Student: The target is an archaeal YgiT-type zinc finger domain-containing protein.

Target sequence: MKIGTCPICGGKTKEDVVEIKETLNGELYIIKGVQAEVCLQCGERMYSEDELRKIESVRKNILRRMIKPIEVRQVNVVGI

Starting nanobody, numbered sequentially: QVQLQESGGGLVQAGGSLRLSCAASGSTFGIITMGWYRQAPGKEREFVAAILWDGKTNYADSVKGRFTISRDNAKNTVYLQMNSLKPEDTAVYYCAVYTQGYVRVYYWGQGTQVTVSS

Co-folded model of the target and the binder:
């Protein structure tokens, strides 16, 4: 269901596929392939109810260690 | 989860007025924006009006000056006062709310029919 107009700033939106970065149990995860509507003016990301359920299912499987990563990346950690 | 119930639709002659209401129930603590969209036969759903938690409003150009949106935060209810109605305002009007939470989500009502006769 298209939104079209940002609920925060009133700007125009577009449908897009985004990534969610999350730290769960002290580990960084990237949840790929997430459908969102994105405001072209302020960058607000808006999700449908159905997409929320998919995201929550993935989070649950991560926390239960019931999901195999599709890719593993090394992350550079630097100090100031 | 949020449930939305629209009311106030109906048949009205051109130049008349209607007031739409939409009550939100369920997990309402996180509601940021309440608003209205409409869909005429054979057309895509379009934005009509929205009101933020702080009272800021946005209107589609086609309804500015004729429609007024308001909300009652105590009742979790949004209203759309529609004046000077035209046949081109004929559509199903959908209530929508935008919620804060783990991620930001829209919820939609079932819609209420507004028909404006000449």

All structures and binding outcomes here are computed rather than measured.

What does Gln100Ser do in the binder's CDR3?

Tutor: Computed binding goes up, so this design becomes the running best. Neither glutamine nor serine touches the target consistently, leaving the gain unexplained by contacts.

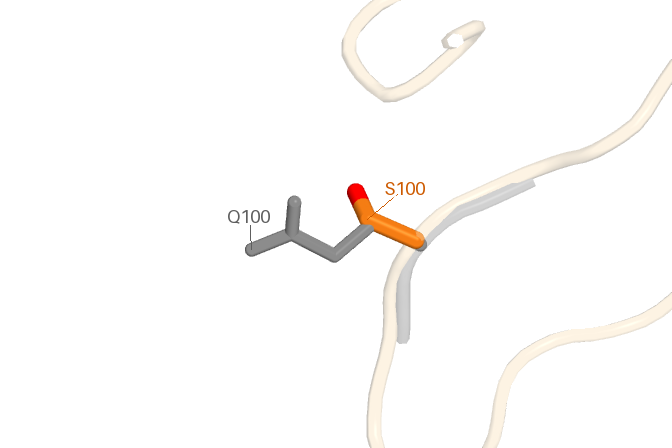
Gln100Ser, with no target residue nearby; close-ups show old side chains in gray, new ones in orange and target residues in blue. Throughout, dashed lines are the polar contacts of just the one model drawn; the description keeps to bonds found in a majority of the models.

Student: What about Tyr98Arg + Tyr102Phe + Arg104Gly, also in CDR3?

Tutor: Predicted binding is greatly reduced, and no reliable pose emerges. Binder Tyr98 had hydrogen-bonded to target Glu44 and the Arg45 backbone, Tyr102 to target Glu22, and Arg104 had formed a salt bridge with target Glu44. Losing these together may be too much, but no single mutation can be blamed.

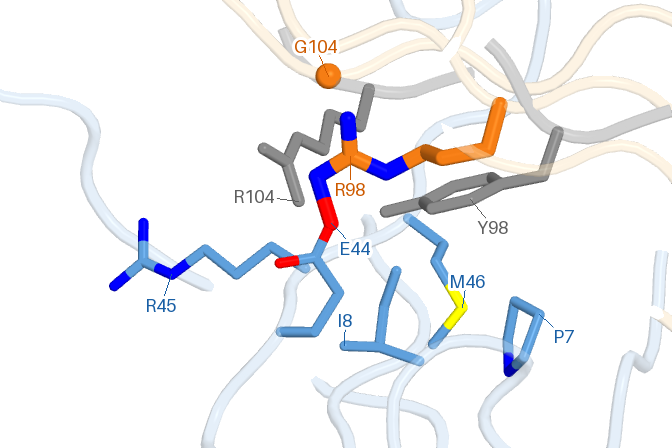
Tyr98Arg and Arg104Gly with target Pro7, Ile8, Glu44, Arg45 and Met46.

Student: And Thr33Ala in CDR1 + Val103Leu + Tyr106Leu in CDR3?

Tutor: The combination is predicted to be beneficial, and all three carry forward. Leu103 reaches beyond target Tyr47 to Ile20, Leu52 and Ile55, a hydrophobic patch that plausibly suits the longer side chain. Ala33 gives up a hydrogen bond to the target's Pro7 backbone. Leu106 loses target Pro7 and Met46 but keeps Ile3 and the backbone bond with Tyr47. The credit cannot be divided.

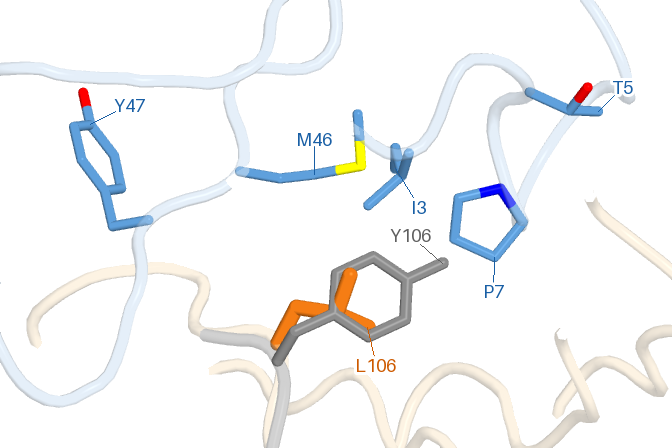
Tyr106Leu with target Ile3, Thr5, Pro7, Met46 and Tyr47.

Student: How does Tyr107Gln in CDR3 fare?

Tutor: Computed binding goes down sharply. Both side chains lie against target Glu49, but elsewhere binder Tyr37 loses target Ile3 and Thr5, and binder Val105 loses target Tyr47. Despite new contacts near target Pro7, this suggests the aromatic ring helps seat the binder.

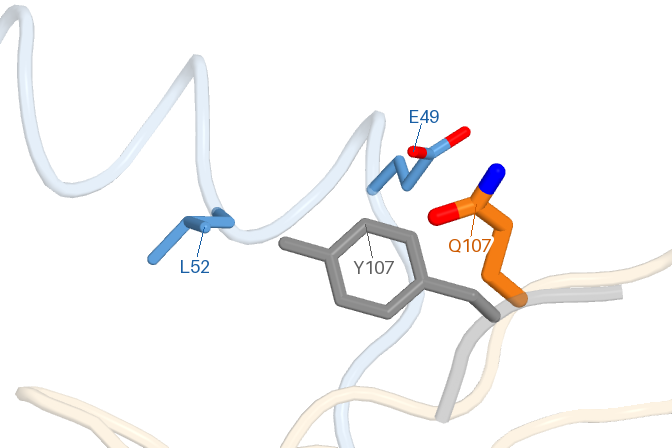
Tyr107Gln with target Glu49 and Leu52.

Student: What happens with Ile32Glu in CDR1?

Tutor: Predicted binding is essentially unchanged, so Ile32 stays. Isoleucine rested against target Ile8, which glutamate only grazes, and binder Tyr102 trades target Glu22 for the Lys21 backbone. Close hydrophobic contact at position 32 seems dispensable.

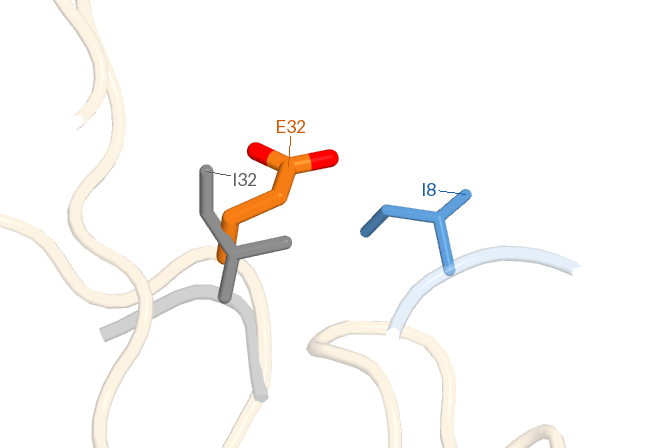
Ile32Glu with target Ile8.

Student: And Ile32Leu?

Tutor: Predicted binding is improved, and Leu32 joins the running best. Leucine touches target Ile8 more lightly than isoleucine did, so the contacts do not account for the gain.

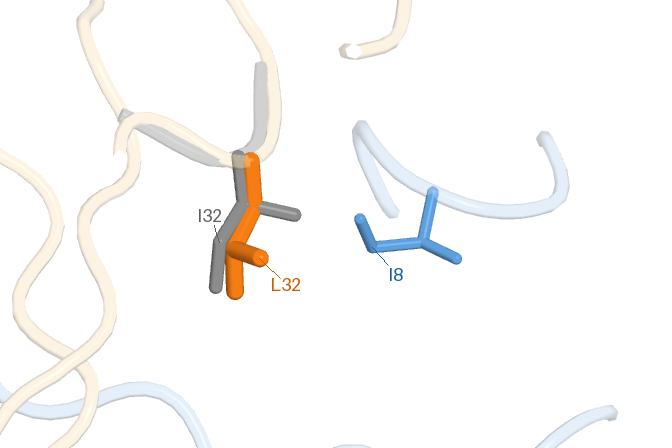
Ile32Leu with target Ile8.

Student: What about Leu32Ser?

Tutor: It is predicted to be strongly deleterious. Serine has no lasting contact with target Ile8, and binder Leu106 loses target Ile3. Since glutamate was tolerated, serine's small size is a likelier cause than its polarity.

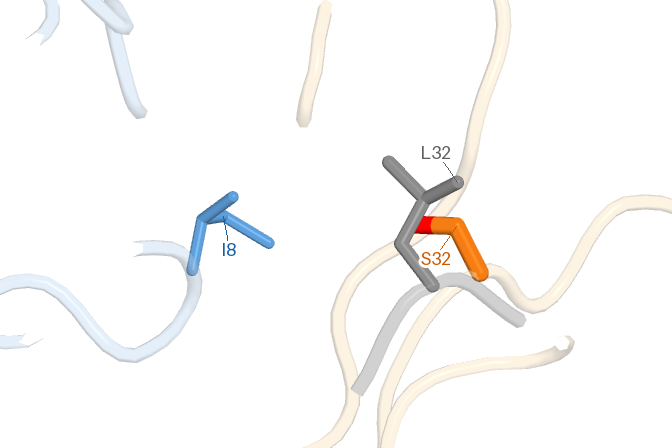
Leu32Ser with target Ile8.

Student: What comes of Leu32Phe + Leu52Ile + Tyr102Arg, one in each CDR?

Tutor: Computed binding goes down. Binder Phe32 and Ile52 both meet target Ile8. Arg102 forms salt bridges with target Glu22 and Glu56, but gives up tyrosine's packing against target Leu52 and Ile55 and sits near the positive Arg59. Repulsion may offset the attraction, though the other mutations could also be responsible.

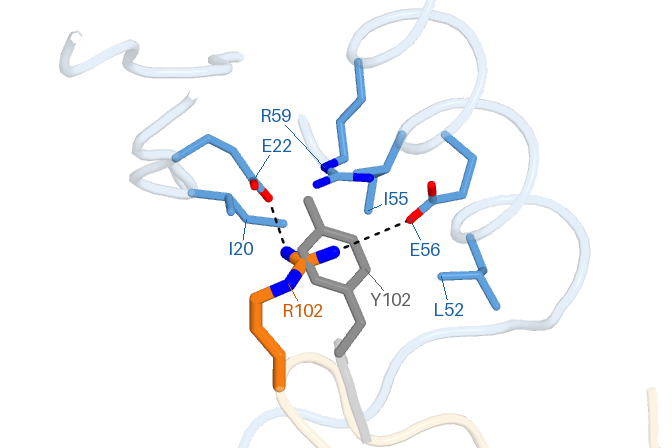
Tyr102Arg with target Ile20, Glu22, Leu52, Ile55, Glu56 and Arg59.

Student: And Leu52Phe alone, in the binder's CDR2?

Tutor: Predicted binding is greatly reduced, and the complex can no longer be modelled with confidence. Leucine nestled against target Ile8, where a rigid ring may be hard to accommodate.

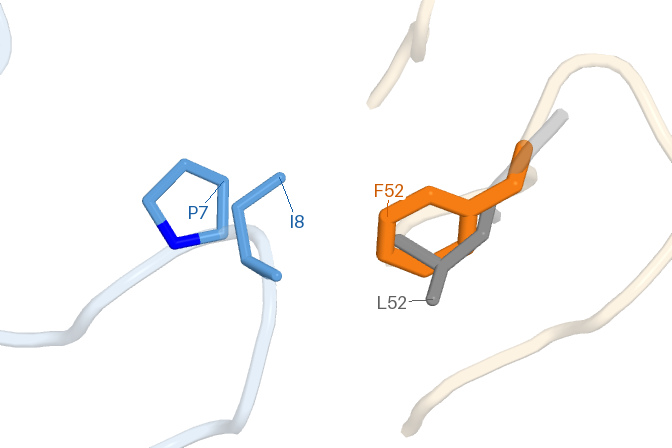
Binder Leu52Phe with target Pro7 and Ile8.

Student: What does Leu103Phe do in CDR3?

Tutor: This mutation is predicted to be deleterious. Phenylalanine keeps leucine's partners, target Ile20, Tyr47, Leu52 and Ile55, and adds Arg59. Touching more need not mean fitting better, and the patch may prefer leucine's shape.

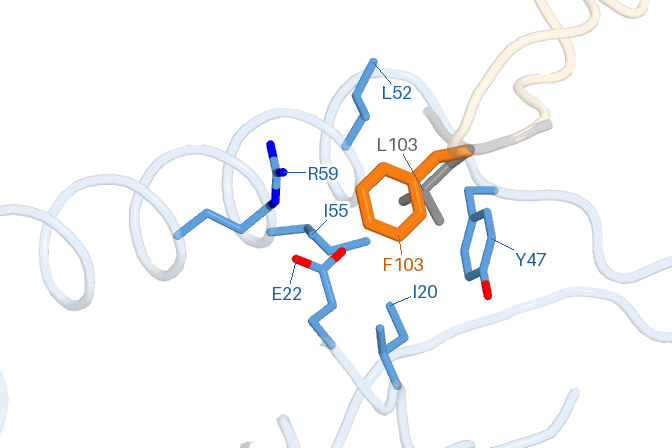
Leu103Phe with target Ile20, Glu22, Tyr47, Leu52, Ile55 and Arg59.

Student: How about Leu52Met + Asn58Ile in CDR2 + Arg104His in CDR3?

Tutor: Together they are predicted to be neutral, and none is kept. Met52 still meets target Ile8. Ile58 exchanges a hydrogen bond to that residue's backbone for contact with target Cys9 and Gly10. His104 replaces the salt bridge to target Glu44 with a hydrogen bond and retains the backbone bond with target Tyr47. These may be even trades, or gains and losses may cancel.

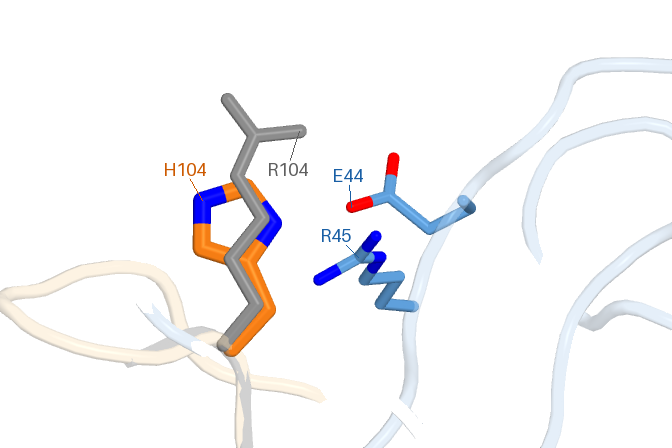
Arg104His with target Glu44 and Arg45.

Student: What about Ala33Val in CDR1?

Tutor: Computed binding goes down. Valine presses against target Pro7 and Ile8, which alanine only brushed, but binder Leu52 loses Ile8 and binder Tyr98 loses Pro7. The branched side chain may crowd out its neighbors.

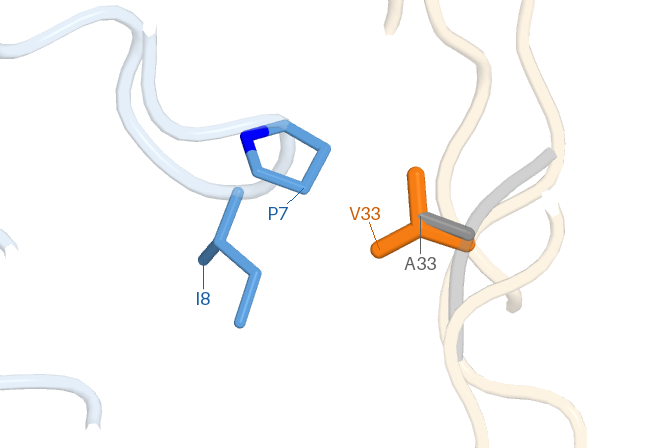
Ala33Val with target Pro7 and Ile8.

Student: And Tyr98Leu in CDR3?

Tutor: Predicted binding is improved, making this the running best. Leucine keeps target Ile8 and Met46 while giving up tyrosine's hydrogen bonds to target Glu44 and Arg45. Binder Leu32 now settles against Ile8, although CDR3 loses some packing elsewhere. Those hydrogen bonds appear dispensable, and a compact hydrophobic side chain may fit better.

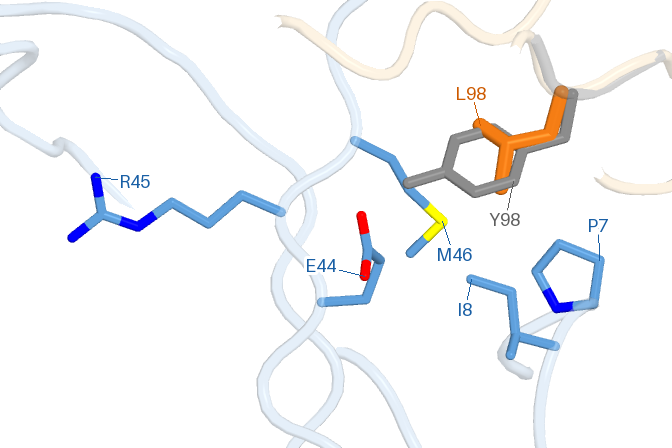
Tyr98Leu with target Pro7, Ile8, Glu44, Arg45 and Met46.

Student: What does Phe29Ser do in CDR1?

Tutor: It leaves predicted binding about the same, and Phe29 stays. That is consistent with neither side chain engaging the target steadily.

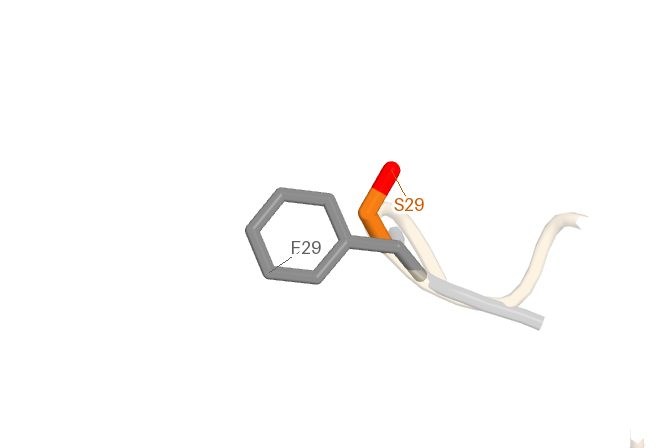
Phe29Ser, with no target residue nearby.

Student: And Leu52Thr in the binder's CDR2?

Tutor: The mutation is predicted to be neutral and is not kept. Threonine preserves the contact with target Ile8, while binder Asn58 trades its bond to the Ile8 backbone for contact with target Gly10. The site seems to accept a smaller side chain more readily than a ring.

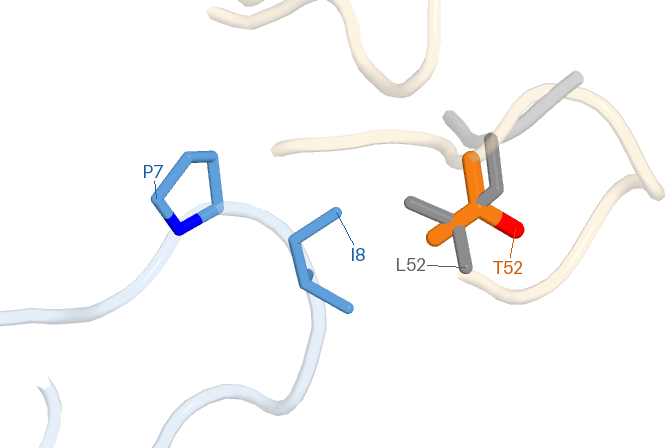
Binder Leu52Thr with target Pro7 and Ile8.

Student: What about Trp53Ser, next to it?

Tutor: Computed binding goes down steeply, with no trustworthy pose. Trp53 had no consistent target contact, so the interface offers no explanation. It may support the shape of the binder's loops.

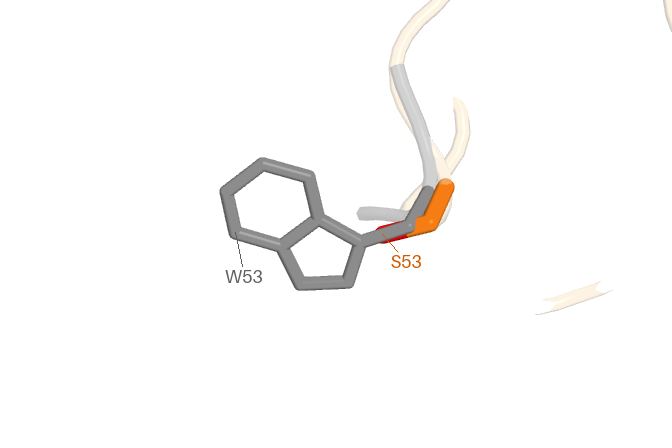
Trp53Ser laid onto the earlier design's pose, with no target residue nearby.

Student: How does Leu52Phe in CDR2 + Leu103Lys + Val105Ile in CDR3 fare?

Tutor: The set is predicted to be highly deleterious. Phe52 reaches target Ile8, and Ile105 adds target Tyr47 to its contact with target Leu52. Lys103 swaps target Ile55 for Ile20, bringing a charge to a hydrophobic patch. Leu52Phe alone already cut predicted binding heavily, so the other two cannot be judged.

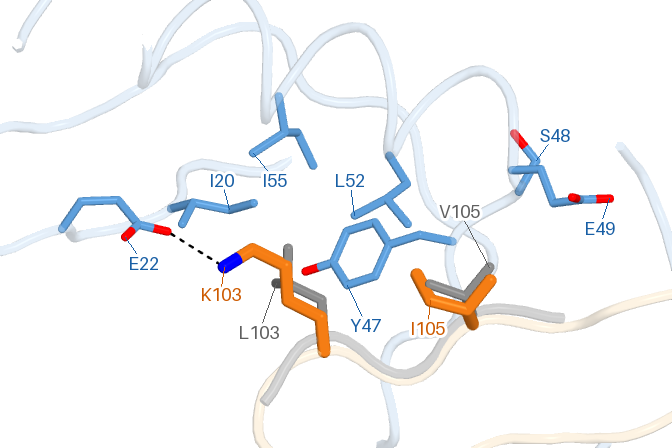
Leu103Lys and Val105Ile with target Ile20, Glu22, Tyr47, Ser48, Glu49, Leu52 and Ile55.

Student: And Thr99Val in CDR3?

Tutor: Predicted binding is practically unchanged, so Thr99 stays. Neither side chain holds a target contact. Binder Tyr102 shifts from the target's Lys21 backbone toward Glu22, Ile55 and Arg59, apparently an even exchange.

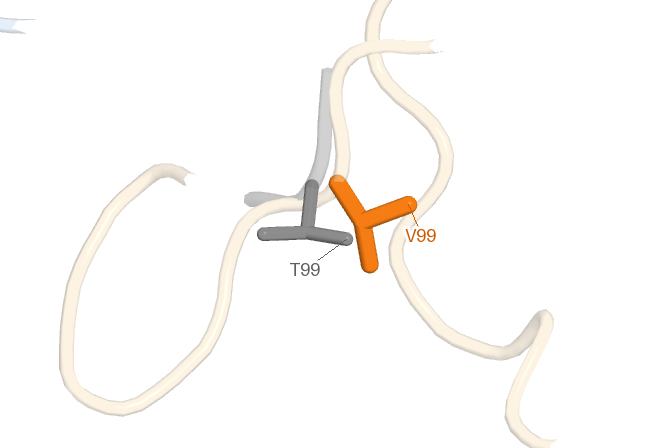
Thr99Val, with no target residue nearby.

Student: Which design is best overall?

Tutor: The one carrying Ile32Leu + Thr33Ala + Tyr98Leu + Gln100Ser + Val103Leu + Tyr106Leu. Its predicted binding is greatly improved over the start, and its interface is modelled confidently.

Final sequence: QVQLQESGGGLVQAGGSLRLSCAASGSTFGILAMGWYRQAPGKEREFVAAILWDGKTNYADSVKGRFTISRDNAKNTVYLQMNSLKPEDTAVYYCAVLTSGYLRVLYWGQGTQVTVSS

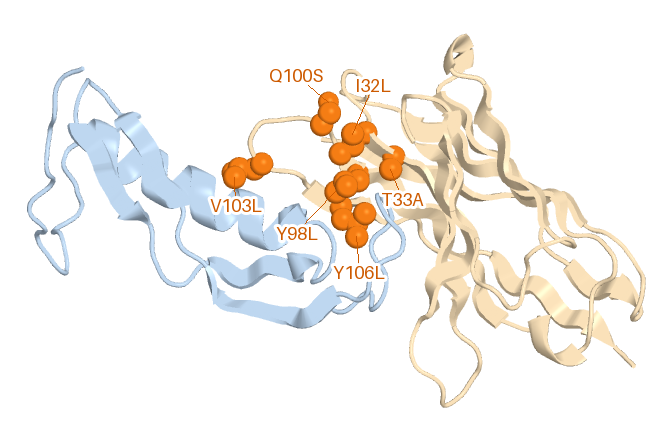
The final complex, with the target in pale blue, the binder in pale orange and side chains that differ from the start as orange spheres.

Student: What does this target want from a binder?

Tutor: The predictions favor well-fitted hydrophobic side chains at two sites. Around target Pro7, Ile8 and Met46, they favor leucine at binder positions 32 and 98, alanine over valine at 33, and leucine or threonine at 52. At target Tyr47 and Ile55, they favor leucine over phenylalanine at binder position 103.

In the best model, binder Arg104 and Leu106 hydrogen-bond backbone to backbone with target Tyr47, and Arg104 pairs with target Glu44. Binder Tyr102 meets target Ile20 and Lys21, and Val105 meets target Leu52. The framework contributes too, with binder Tyr37, Phe47 and Trp108 covering target Ile3 and Thr5, and binder Glu44 pairing with target Lys2, though those positions were never varied.

The predictions also favor keeping binder Tyr107 and Trp53, and Ser100 over glutamine, even though the latter two positions make no steady target contact. They argue against serine at 32, phenylalanine at 52, and stripping the polar contacts from 98, 102 and 104 all at once.